Substitutions in a minibinder against a Eubacteriales Rho guanine nucleotide exchange factor

The surface that the binder covers on this Rho guanine nucleotide exchange factor from Eubacteriales consists mostly of strands, rich in aliphatic and aromatic side chains, with several acidic residues among them and in nearby loops. The 63-residue minibinder meets it mainly through helix 1, with further contacts from helices 2 and 3 and a loop. All structures and binding changes described here are computational predictions, not experimental observations.

Target sequence: MTKDVLVSISGAHMVDGDSDDVSVITAGSYFCKNGKHYVIYDELIDGVEGAIRNTIKIREDIVEIIKSGSARSHMIFEKEKTNVCCYAMPFGQIMVGVNTDNIILEEKPDQLRVEIDYSLDVNYEMVSQCHIVIDVRSKALADFRLGE

Starting binder sequence: SEKERRERRKNLIRLLVLSIMYPLAGMPGIKGAANSGVEVPGIDLNKIEDQKRFHEMLMEIFS

Predicted starting complex, target first:
């Protein structure tokens, strides 16, 4: 895997019988340390100096998604477990239960792919059922930019 | 009305669910979906003032 990567996040998110299907592609950075995959991408928010940094940690049976900056959250997806996670904003926080059913990790020299099946609880009530795929690939072509 | 409040609550939850996983900036509506995505009237998460309003709305509907 090269340091410069394309990060694809796709998912289907069901809330009260409606499904939202999302697909996003962004440029990011990759490194591996102590058997853990780290994928980082930054986003700029209108009206704020600095970036929101997104850090995706991937290893066997555990995926963590961390937002740092003006939006802060730490989501922990651990195969066949429930994690109580925090979604923090400047004015308060919301506690989210993350119930992870399955994680499927596929590793290749120039591609990392993880599938996650999970549900989310807020106030002890299941509010969504979700399936996502995170696909990370070495940049083999010229720079890719999201439609800005 | 009660129906309008339930629909607003549902759409706030949908936006929360997506905001956990996906970038907030550069998402001018959720693209690639058959239904052009989730909308909360007057909220564009690409703007810091709208993030603040979104968070206030979430705090109102959750403990």
């Amino acid at each position: 895997m090269t340091k410069d990567v394309l990060v694809s996040i796709s998912g289907a998110h069901m809330v009260d019988g409606d499904s939202d299907d999302v697909s996003v592609i962004t440029a990011g950075s990759y490194f591996c340390k102590n058997g853990k995959h780290y994928v980082i991408y930054d986003e700029l928010i209108d009206g704020v100096e600095g970036a929101i940094r997104n850090t995706i940690k991937i290893r066997e049976d555990i995926v963590e998604i961390i937002k740092s900056g003006s939006a802060r959250s730490h989501m922990i997806f651990e195969k066949e477990k429930t994690n109580v996670c925090c979604y923090a904003m400047p004015f308060g926080q919301i506690m989210v239960g993350v119930n992870t059913d399955n994680i499927i990790l596929e590793e290749k020299p120039d591609q990392l792919r993880v599938e996650i099946d999970y549900s989310l609880d807020v106030n002890y009530e299941m509010v969504s059922q979700c399936h996502i795929v995170i696909d990370v690939r070495s940049k083999a072509l010229a720079d890719f930019r999201l439609g800005e | 009305s009660e129906k309008e409040r339930r629909e607003r609550r549902k759409n706030l939850i949908r936006l929360l669910v997506l905001s956990i996983m996906y970038p907030l900036a550069g998402m001018p509506g959720i693209k690639g979906a058959a239904n052009s995505g989730v909308e909360v009237p007057g909220i564009d998460l690409n703007k810091i003032e709208d993030q603040k309003r979104f968070h206030e709305m979430l705090m109102e509907i959750f403990s």

Every substitution is in the binder. Each mutant is made from and compared with the baseline, the best design so far, which is initially the starting binder.

Q: What does p.Pro28Asn do in the loop after helix 1?

A: Predicted affinity is about the same. Neither residue holds a steady contact with the target. The pose shifts, with binder Arg14 gaining a salt bridge to target Asp18 while some hydrophobic contacts of helix 1 disappear.

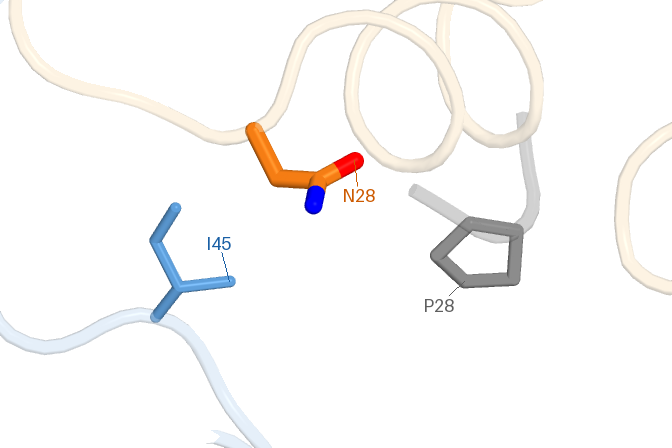
The old binder is laid onto the new pose at p.Pro28Asn, with the old side chain gray, the new one orange and target Ile45 blue. In every panel, a dashed line is a polar contact in that particular model; the discussion ignores those that don't recur across predictions.

Q: How does p.His55Phe, in helix 3, fare?

A: It leaves predicted affinity essentially unchanged. Histidine rests against target Met89, and phenylalanine reaches target Tyr87 as well. Elsewhere, backbone hydrogen bonds to target Glu43 and Asp46 are lost, possibly offsetting the added contact.

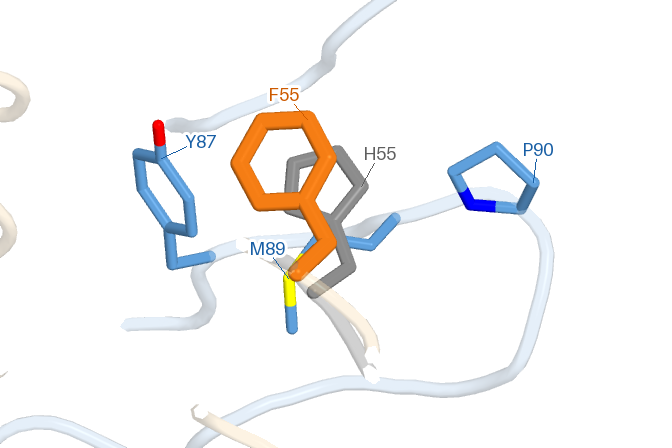
The p.His55Phe site is shown with target Tyr87, Met89 and Pro90.

Q: What follows from p.Arg14Lys + p.Ala25Met, both in helix 1?

A: Predicted affinity decreases sharply. Lysine keeps the contact with target Val15 but moves the salt bridge from target Asp20 to Asp18. Methionine gives up alanine's backbone hydrogen bond to target Glu43 and lies against target Ile9, Ser10, Gly11, Val22 and Val24. The pose shifts, separating binder Leu16 from target Tyr87. Neither substitution can be blamed alone.

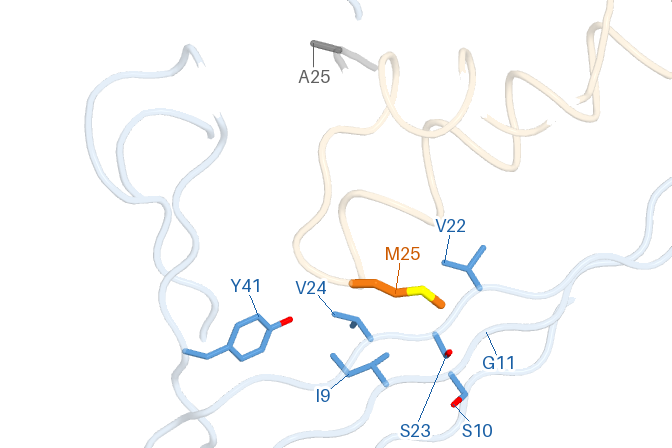
An overlay on the new pose shows p.Ala25Met with target residues including Ile9, Val22 and Val24.

Q: What is the effect of p.Asn35Asp in helix 2?

A: There is no appreciable change in predicted affinity. Neither side chain engages the target steadily, so the added charge probably has little to act on.

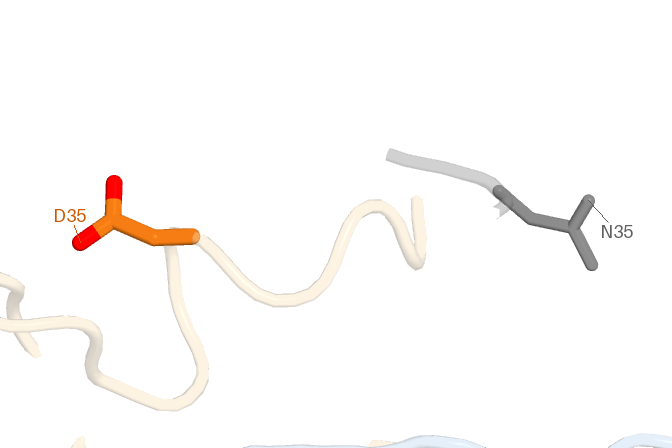
The p.Asn35Asp site is overlaid on the new pose, with no target residue near enough to draw.

Q: What happens with p.Tyr22Asn in helix 1?

A: Predicted affinity decreases. Tyrosine sits among target Ile9, His13, Val22 and Val24, hydrogen bonding to His13 and the Gly11 backbone, while its own backbone bonds to target Lys67. Asparagine only grazes Lys67, and the pose shifts. A short amide seems unable to fill the ring's largely hydrophobic site.

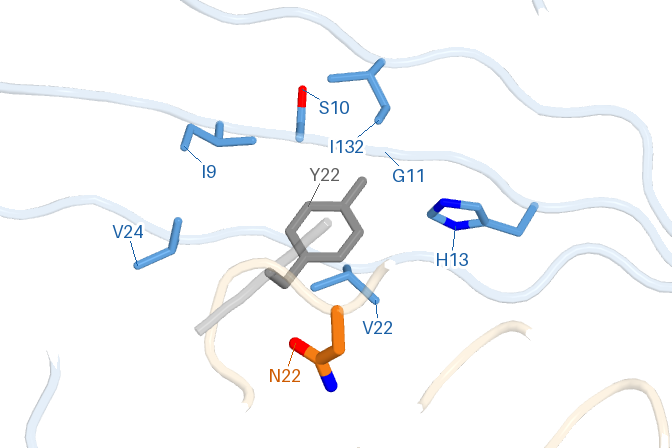
The view of p.Tyr22Asn includes target Ile9, Gly11, His13, Val22 and Val24.

Q: How does p.Ala25Glu, at the end of helix 1, compare?

A: Predicted affinity holds about level. The backbone hydrogen bond to target Glu43 remains, and glutamate adds contacts with target Glu43 and Leu44, including a hydrogen bond to the Leu44 backbone. Placing two acids close together may cancel any benefit.

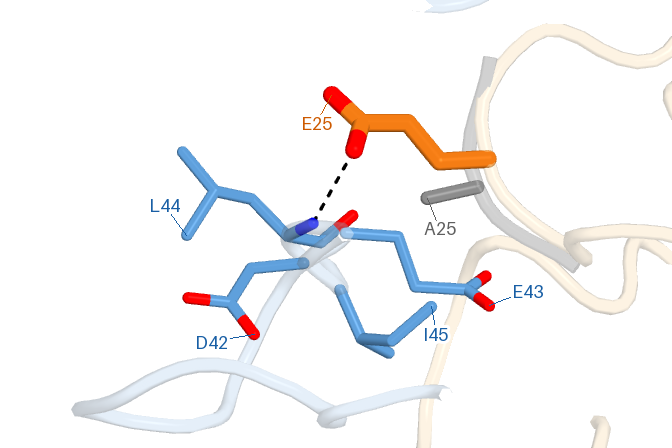
Target Asp42, Glu43, Leu44 and Ile45 appear beside p.Ala25Glu.

Q: What does p.Lys31Arg do in helix 2?

A: The mutant roughly matches the baseline in predicted affinity. Lysine only brushes target Val22 and Ser23, and arginine keeps the charge without finding a lasting partner.

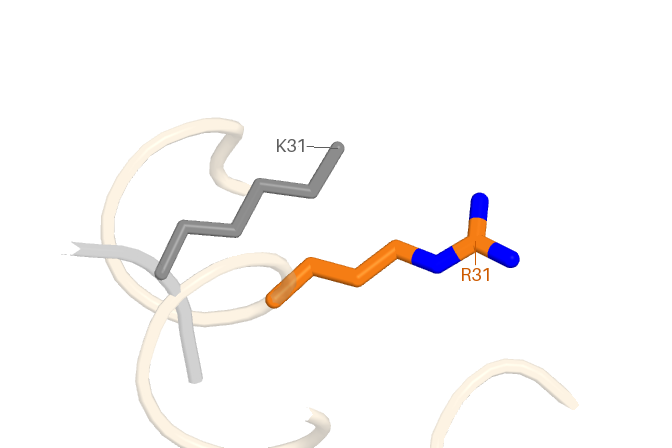
An overlay on the new pose shows p.Lys31Arg, with no target residue in drawing range.

Q: What comes of p.Ile13Ser in helix 1?

A: The result is a decrease in predicted affinity. Isoleucine lies against target Val127, whereas the small, polar serine hardly reaches it or target Val15. With no other contact changes, lost hydrophobic packing is the likely cause.

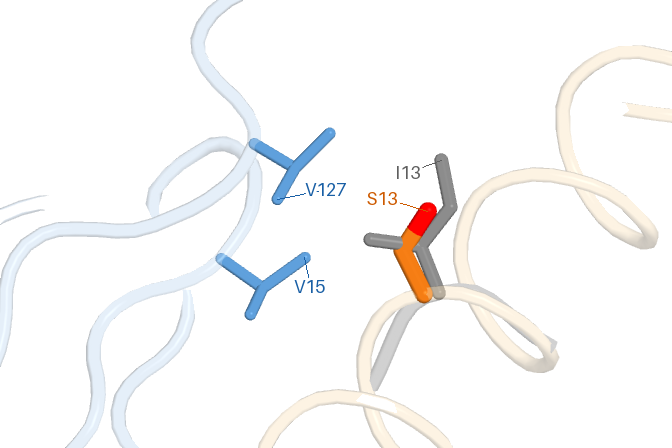
The p.Ile13Ser site is drawn with target Val15 and Val127.

Q: How does p.Tyr22Phe + p.Phe62Ser, in helices 1 and 3, fare?

A: Predicted affinity decreases greatly, and the complex cannot be modelled reliably, so the new contacts are unknown. Position 22 loses its hydrogen-bonding hydroxyl, and position 62 loses the ring that meets target Val122 and Asn123. Either loss, or both, could be responsible.

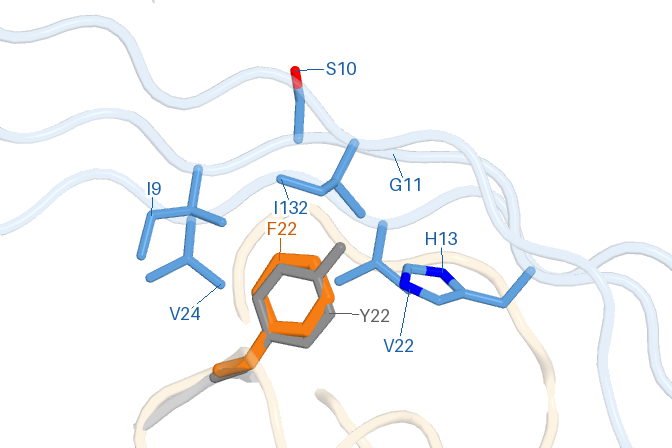
A close-up of p.Tyr22Phe includes target Ile9, Gly11, His13, Val22 and Val24.

Q: What is the effect of p.Met21Leu in helix 1?

A: Predicted affinity stays about where it is. Methionine reaches target Ile9, Ile65, Phe77, Tyr118 and Ile132, while leucine retains only Ile132. The contacts do not explain why this loss is tolerated.

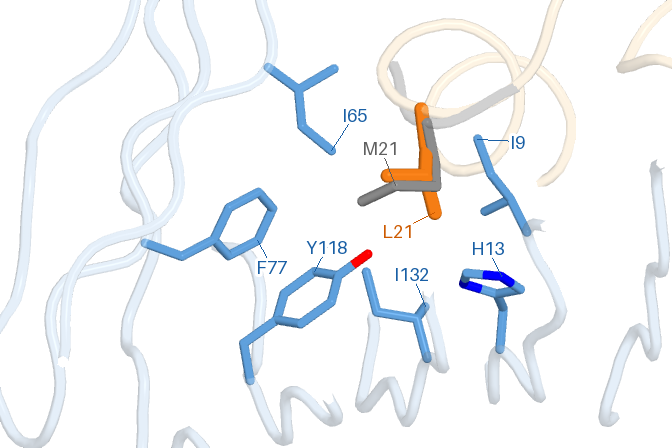
The p.Met21Leu site appears with target Ile9, His13, Ile65, Phe77, Tyr118 and Ile132.

Q: What happens with p.Asn46Ser, in the loop before helix 3?

A: Predicted affinity is effectively unaltered. Both residues hydrogen bond to target Asp46 backbone to backbone, an interaction that needs no particular side chain.

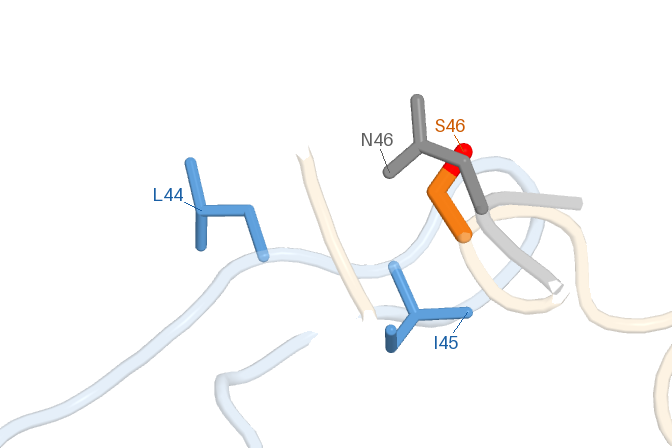
Target Leu44 and Ile45 are drawn beside p.Asn46Ser.

Q: What does p.Asn46Lys + p.His55Phe do in that loop and helix 3?

A: The pair is about neutral for predicted affinity. Lysine preserves the backbone bond to target Asp46. Phenylalanine extends histidine's contact with target Met89 to Tyr87, Gly92, Gln93 and Ile94, so a broader footprint need not bring a benefit.

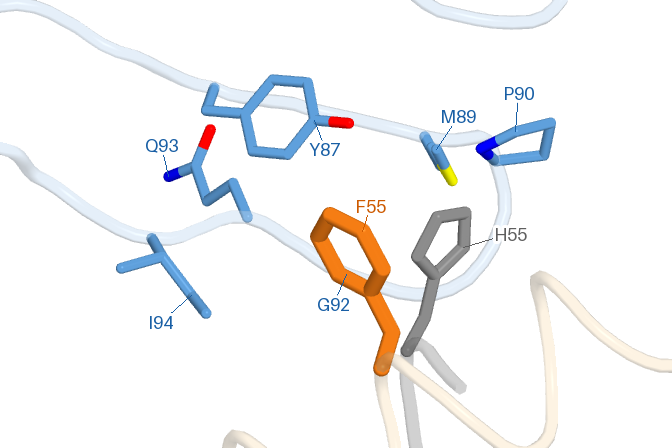
The view of p.His55Phe includes target Tyr87, Met89, Gly92, Gln93 and Ile94.

Q: How does p.Gly32Lys + p.Asn46Lys, in helix 2 and the following loop, compare?

A: Predicted affinity decreases. Gly32 has no steady target partner, and its replacement only skims target Val24. The pose shifts, position 46 loses its bond to target Asp46, and binder Leu18 and Met21 lose packing. Since Lys46 is tolerated alongside Phe55, suspicion falls on Lys32, though it is not tested alone.

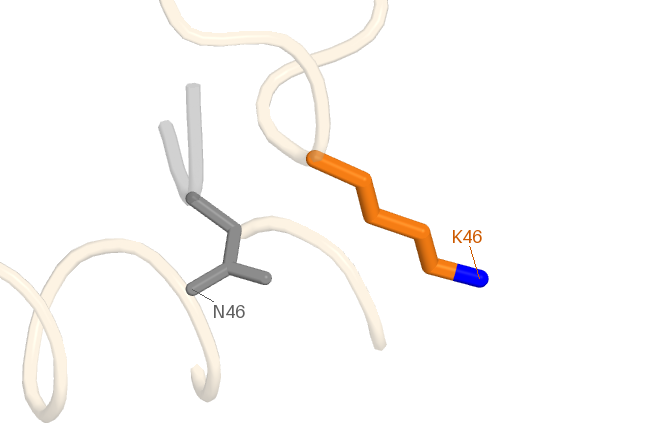
The p.Asn46Lys site is overlaid on the new pose, without any target residue close enough to show.

Q: What follows from p.Ile13Trp + p.Leu58Val, in helices 1 and 3?

A: Little changes in predicted affinity. Tryptophan trades target Val127 for a wider patch including Val15, Leu120 and Val122. Leucine at position 58 rests on target Ile94, which the shorter valine scarcely reaches. A gain and a loss may cancel, or both substitutions may be neutral.

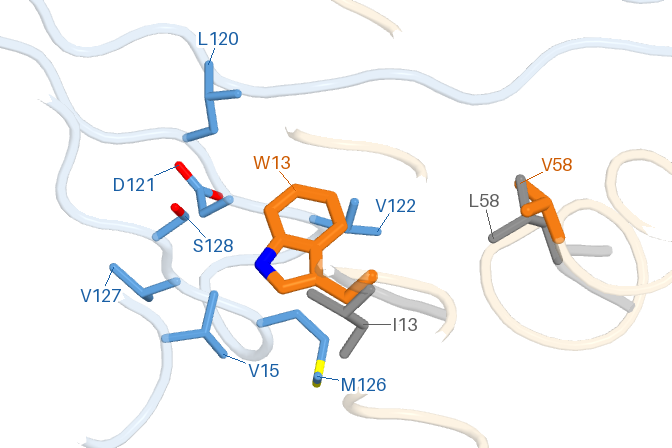
The close-up of p.Ile13Trp + p.Leu58Val includes target Val15, Leu120, Val122 and Val127.

Q: What comes of p.Arg9Tyr + p.Leu16Met, both in helix 1?

A: Predicted affinity remains similar. Arginine has only a glancing contact with target Glu125, and tyrosine has no stable one. Methionine meets target Tyr87 just as leucine does.

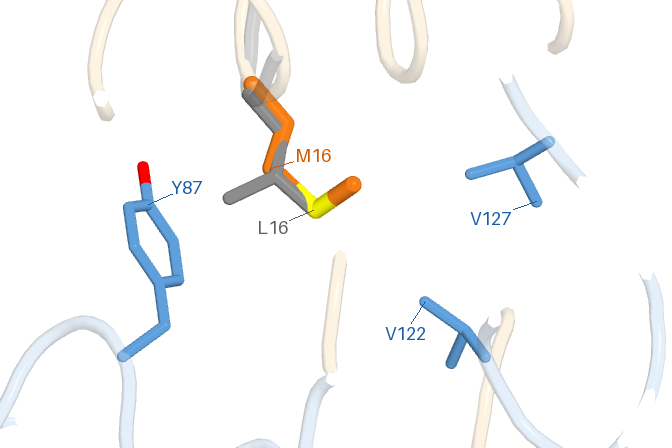
Target Tyr87, Val122 and Val127 are shown with p.Leu16Met.

Q: What does p.Leu16Phe do in helix 1?

A: Predicted affinity increases, and this mutant becomes the baseline. Phenylalanine keeps the contact with target Tyr87 and adds Ile94 and Val96. Its broad ring probably covers this hydrophobic strand surface better than leucine or methionine, although contacts elsewhere also rearrange.

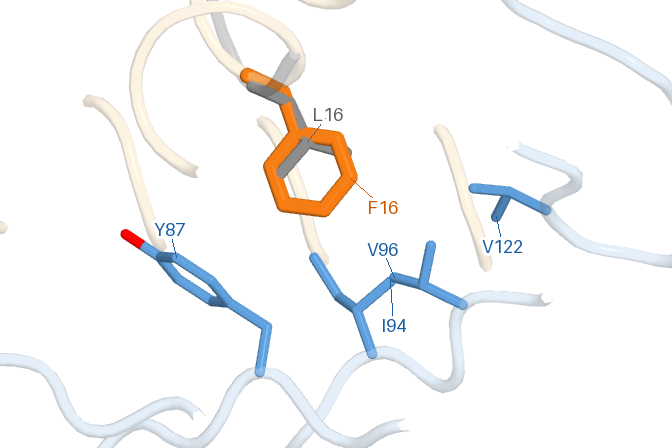
The p.Leu16Phe site is drawn with target Tyr87, Ile94, Val96 and Val122.

Q: How does p.Met21Val + p.Phe62Leu, in helices 1 and 3, fare?

A: Predicted affinity is comparable to that of the Phe16 baseline, which stays. Valine retains target Ile65 and Ile132 but loses Ile9, Phe77 and Tyr118. Leucine preserves phenylalanine's contacts with target Ile94 and Val122 and its backbone bond to target Asn123, suggesting that position 62 can do without a ring.

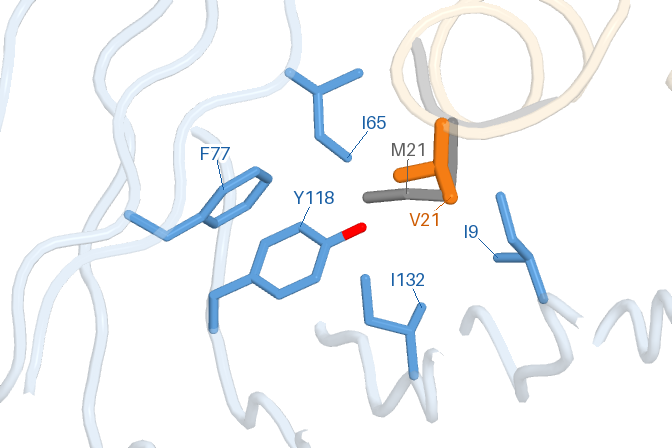
Target Ile9, Ile65, Phe77, Tyr118 and Ile132 appear with p.Met21Val.

Q: What is the effect of p.Pro23Arg in helix 1?

A: It increases predicted affinity, so Arg23 joins Phe16 in the baseline. Proline lies against target Val24 and Glu43. In a shifted pose, arginine instead meets target Lys67 and Tyr87, hydrogen bonds to the target Ala88 backbone, and bonds through its own backbone to Lys67. Binder Arg14 also gains a salt bridge to target Asp18. Arginine's reach and the release of proline's backbone constraint may both contribute.

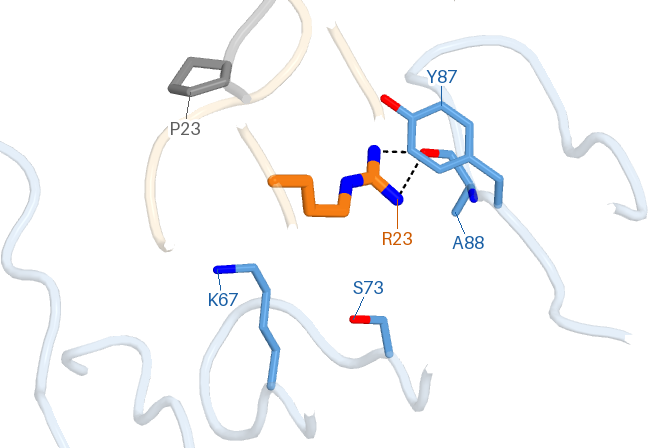
An overlay on the new pose shows p.Pro23Arg with target Lys67, Ser73, Tyr87 and Ala88.

Q: What happens with p.Ile20Met + p.Pro28Asn, in helix 1 and the next loop?

A: Predicted affinity increases, and both substitutions are carried forward. Isoleucine contacts target Met75 and Tyr87, with a backbone bond to the latter. Methionine rests against target Tyr87, Val96 and Leu120, perhaps because its flexible chain reaches farther. Proline grazes target Glu43, while asparagine has no steady partner. Met20 is the likelier contributor because p.Pro28Asn alone is neutral, though on a different baseline.

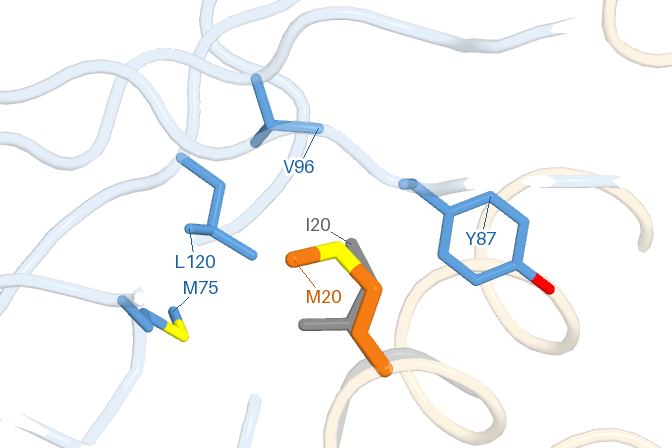
The p.Ile20Met site is shown with target Met75, Tyr87, Val96 and Leu120.

The best design overall carries p.Leu16Phe + p.Ile20Met + p.Pro23Arg + p.Pro28Asn. Its predicted affinity is far above that of the starting binder, and its interface is modelled with confidence.

Final binder sequence: SEKERRERRKNLIRLFVLSMMYRLAGMNGIKGAANSGVEVPGIDLNKIEDQKRFHEMLMEIFS

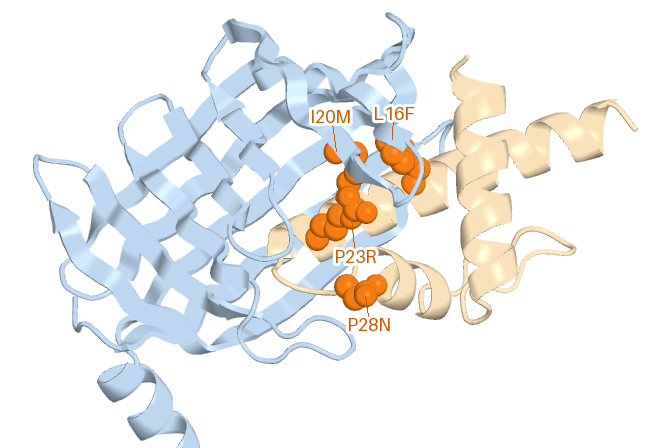
The whole final complex shows the target in pale blue and the binder in pale orange, with side chains that differ from the start as orange spheres.

The predictions favor a binder whose helix 1 lays a broad hydrophobic face on the target's strands. Binder Phe16 and Met20 together cover target Tyr87, Ile94, Val96 and Leu120. A sizeable hydrophobic residue suits binder position 13, near target Val15 and Val127, and tyrosine suits position 22, against target Val22 and Val24. Basic side chains complete the face: binder Arg23 reaches the target Ala88 backbone, Lys10 and Arg14 pair with the target's Asp18 and Asp20 patch, and Arg9 pairs with target Glu125.

In helix 3, binder Leu58, Met59 and Phe62 add hydrophobic cover around target Ile94. Smaller hydrophobic residues appear tolerated at binder positions 21 and 62, while phenylalanine at 55 and conservative substitutions at 31, 35 and 46 offer no predicted gain. The predictions disfavor small polar residues at binder positions 13 and 22, along with three pairs whose members are not individually shown to be at fault: p.Arg14Lys + p.Ala25Met, p.Tyr22Phe + p.Phe62Ser and p.Gly32Lys + p.Asn46Lys.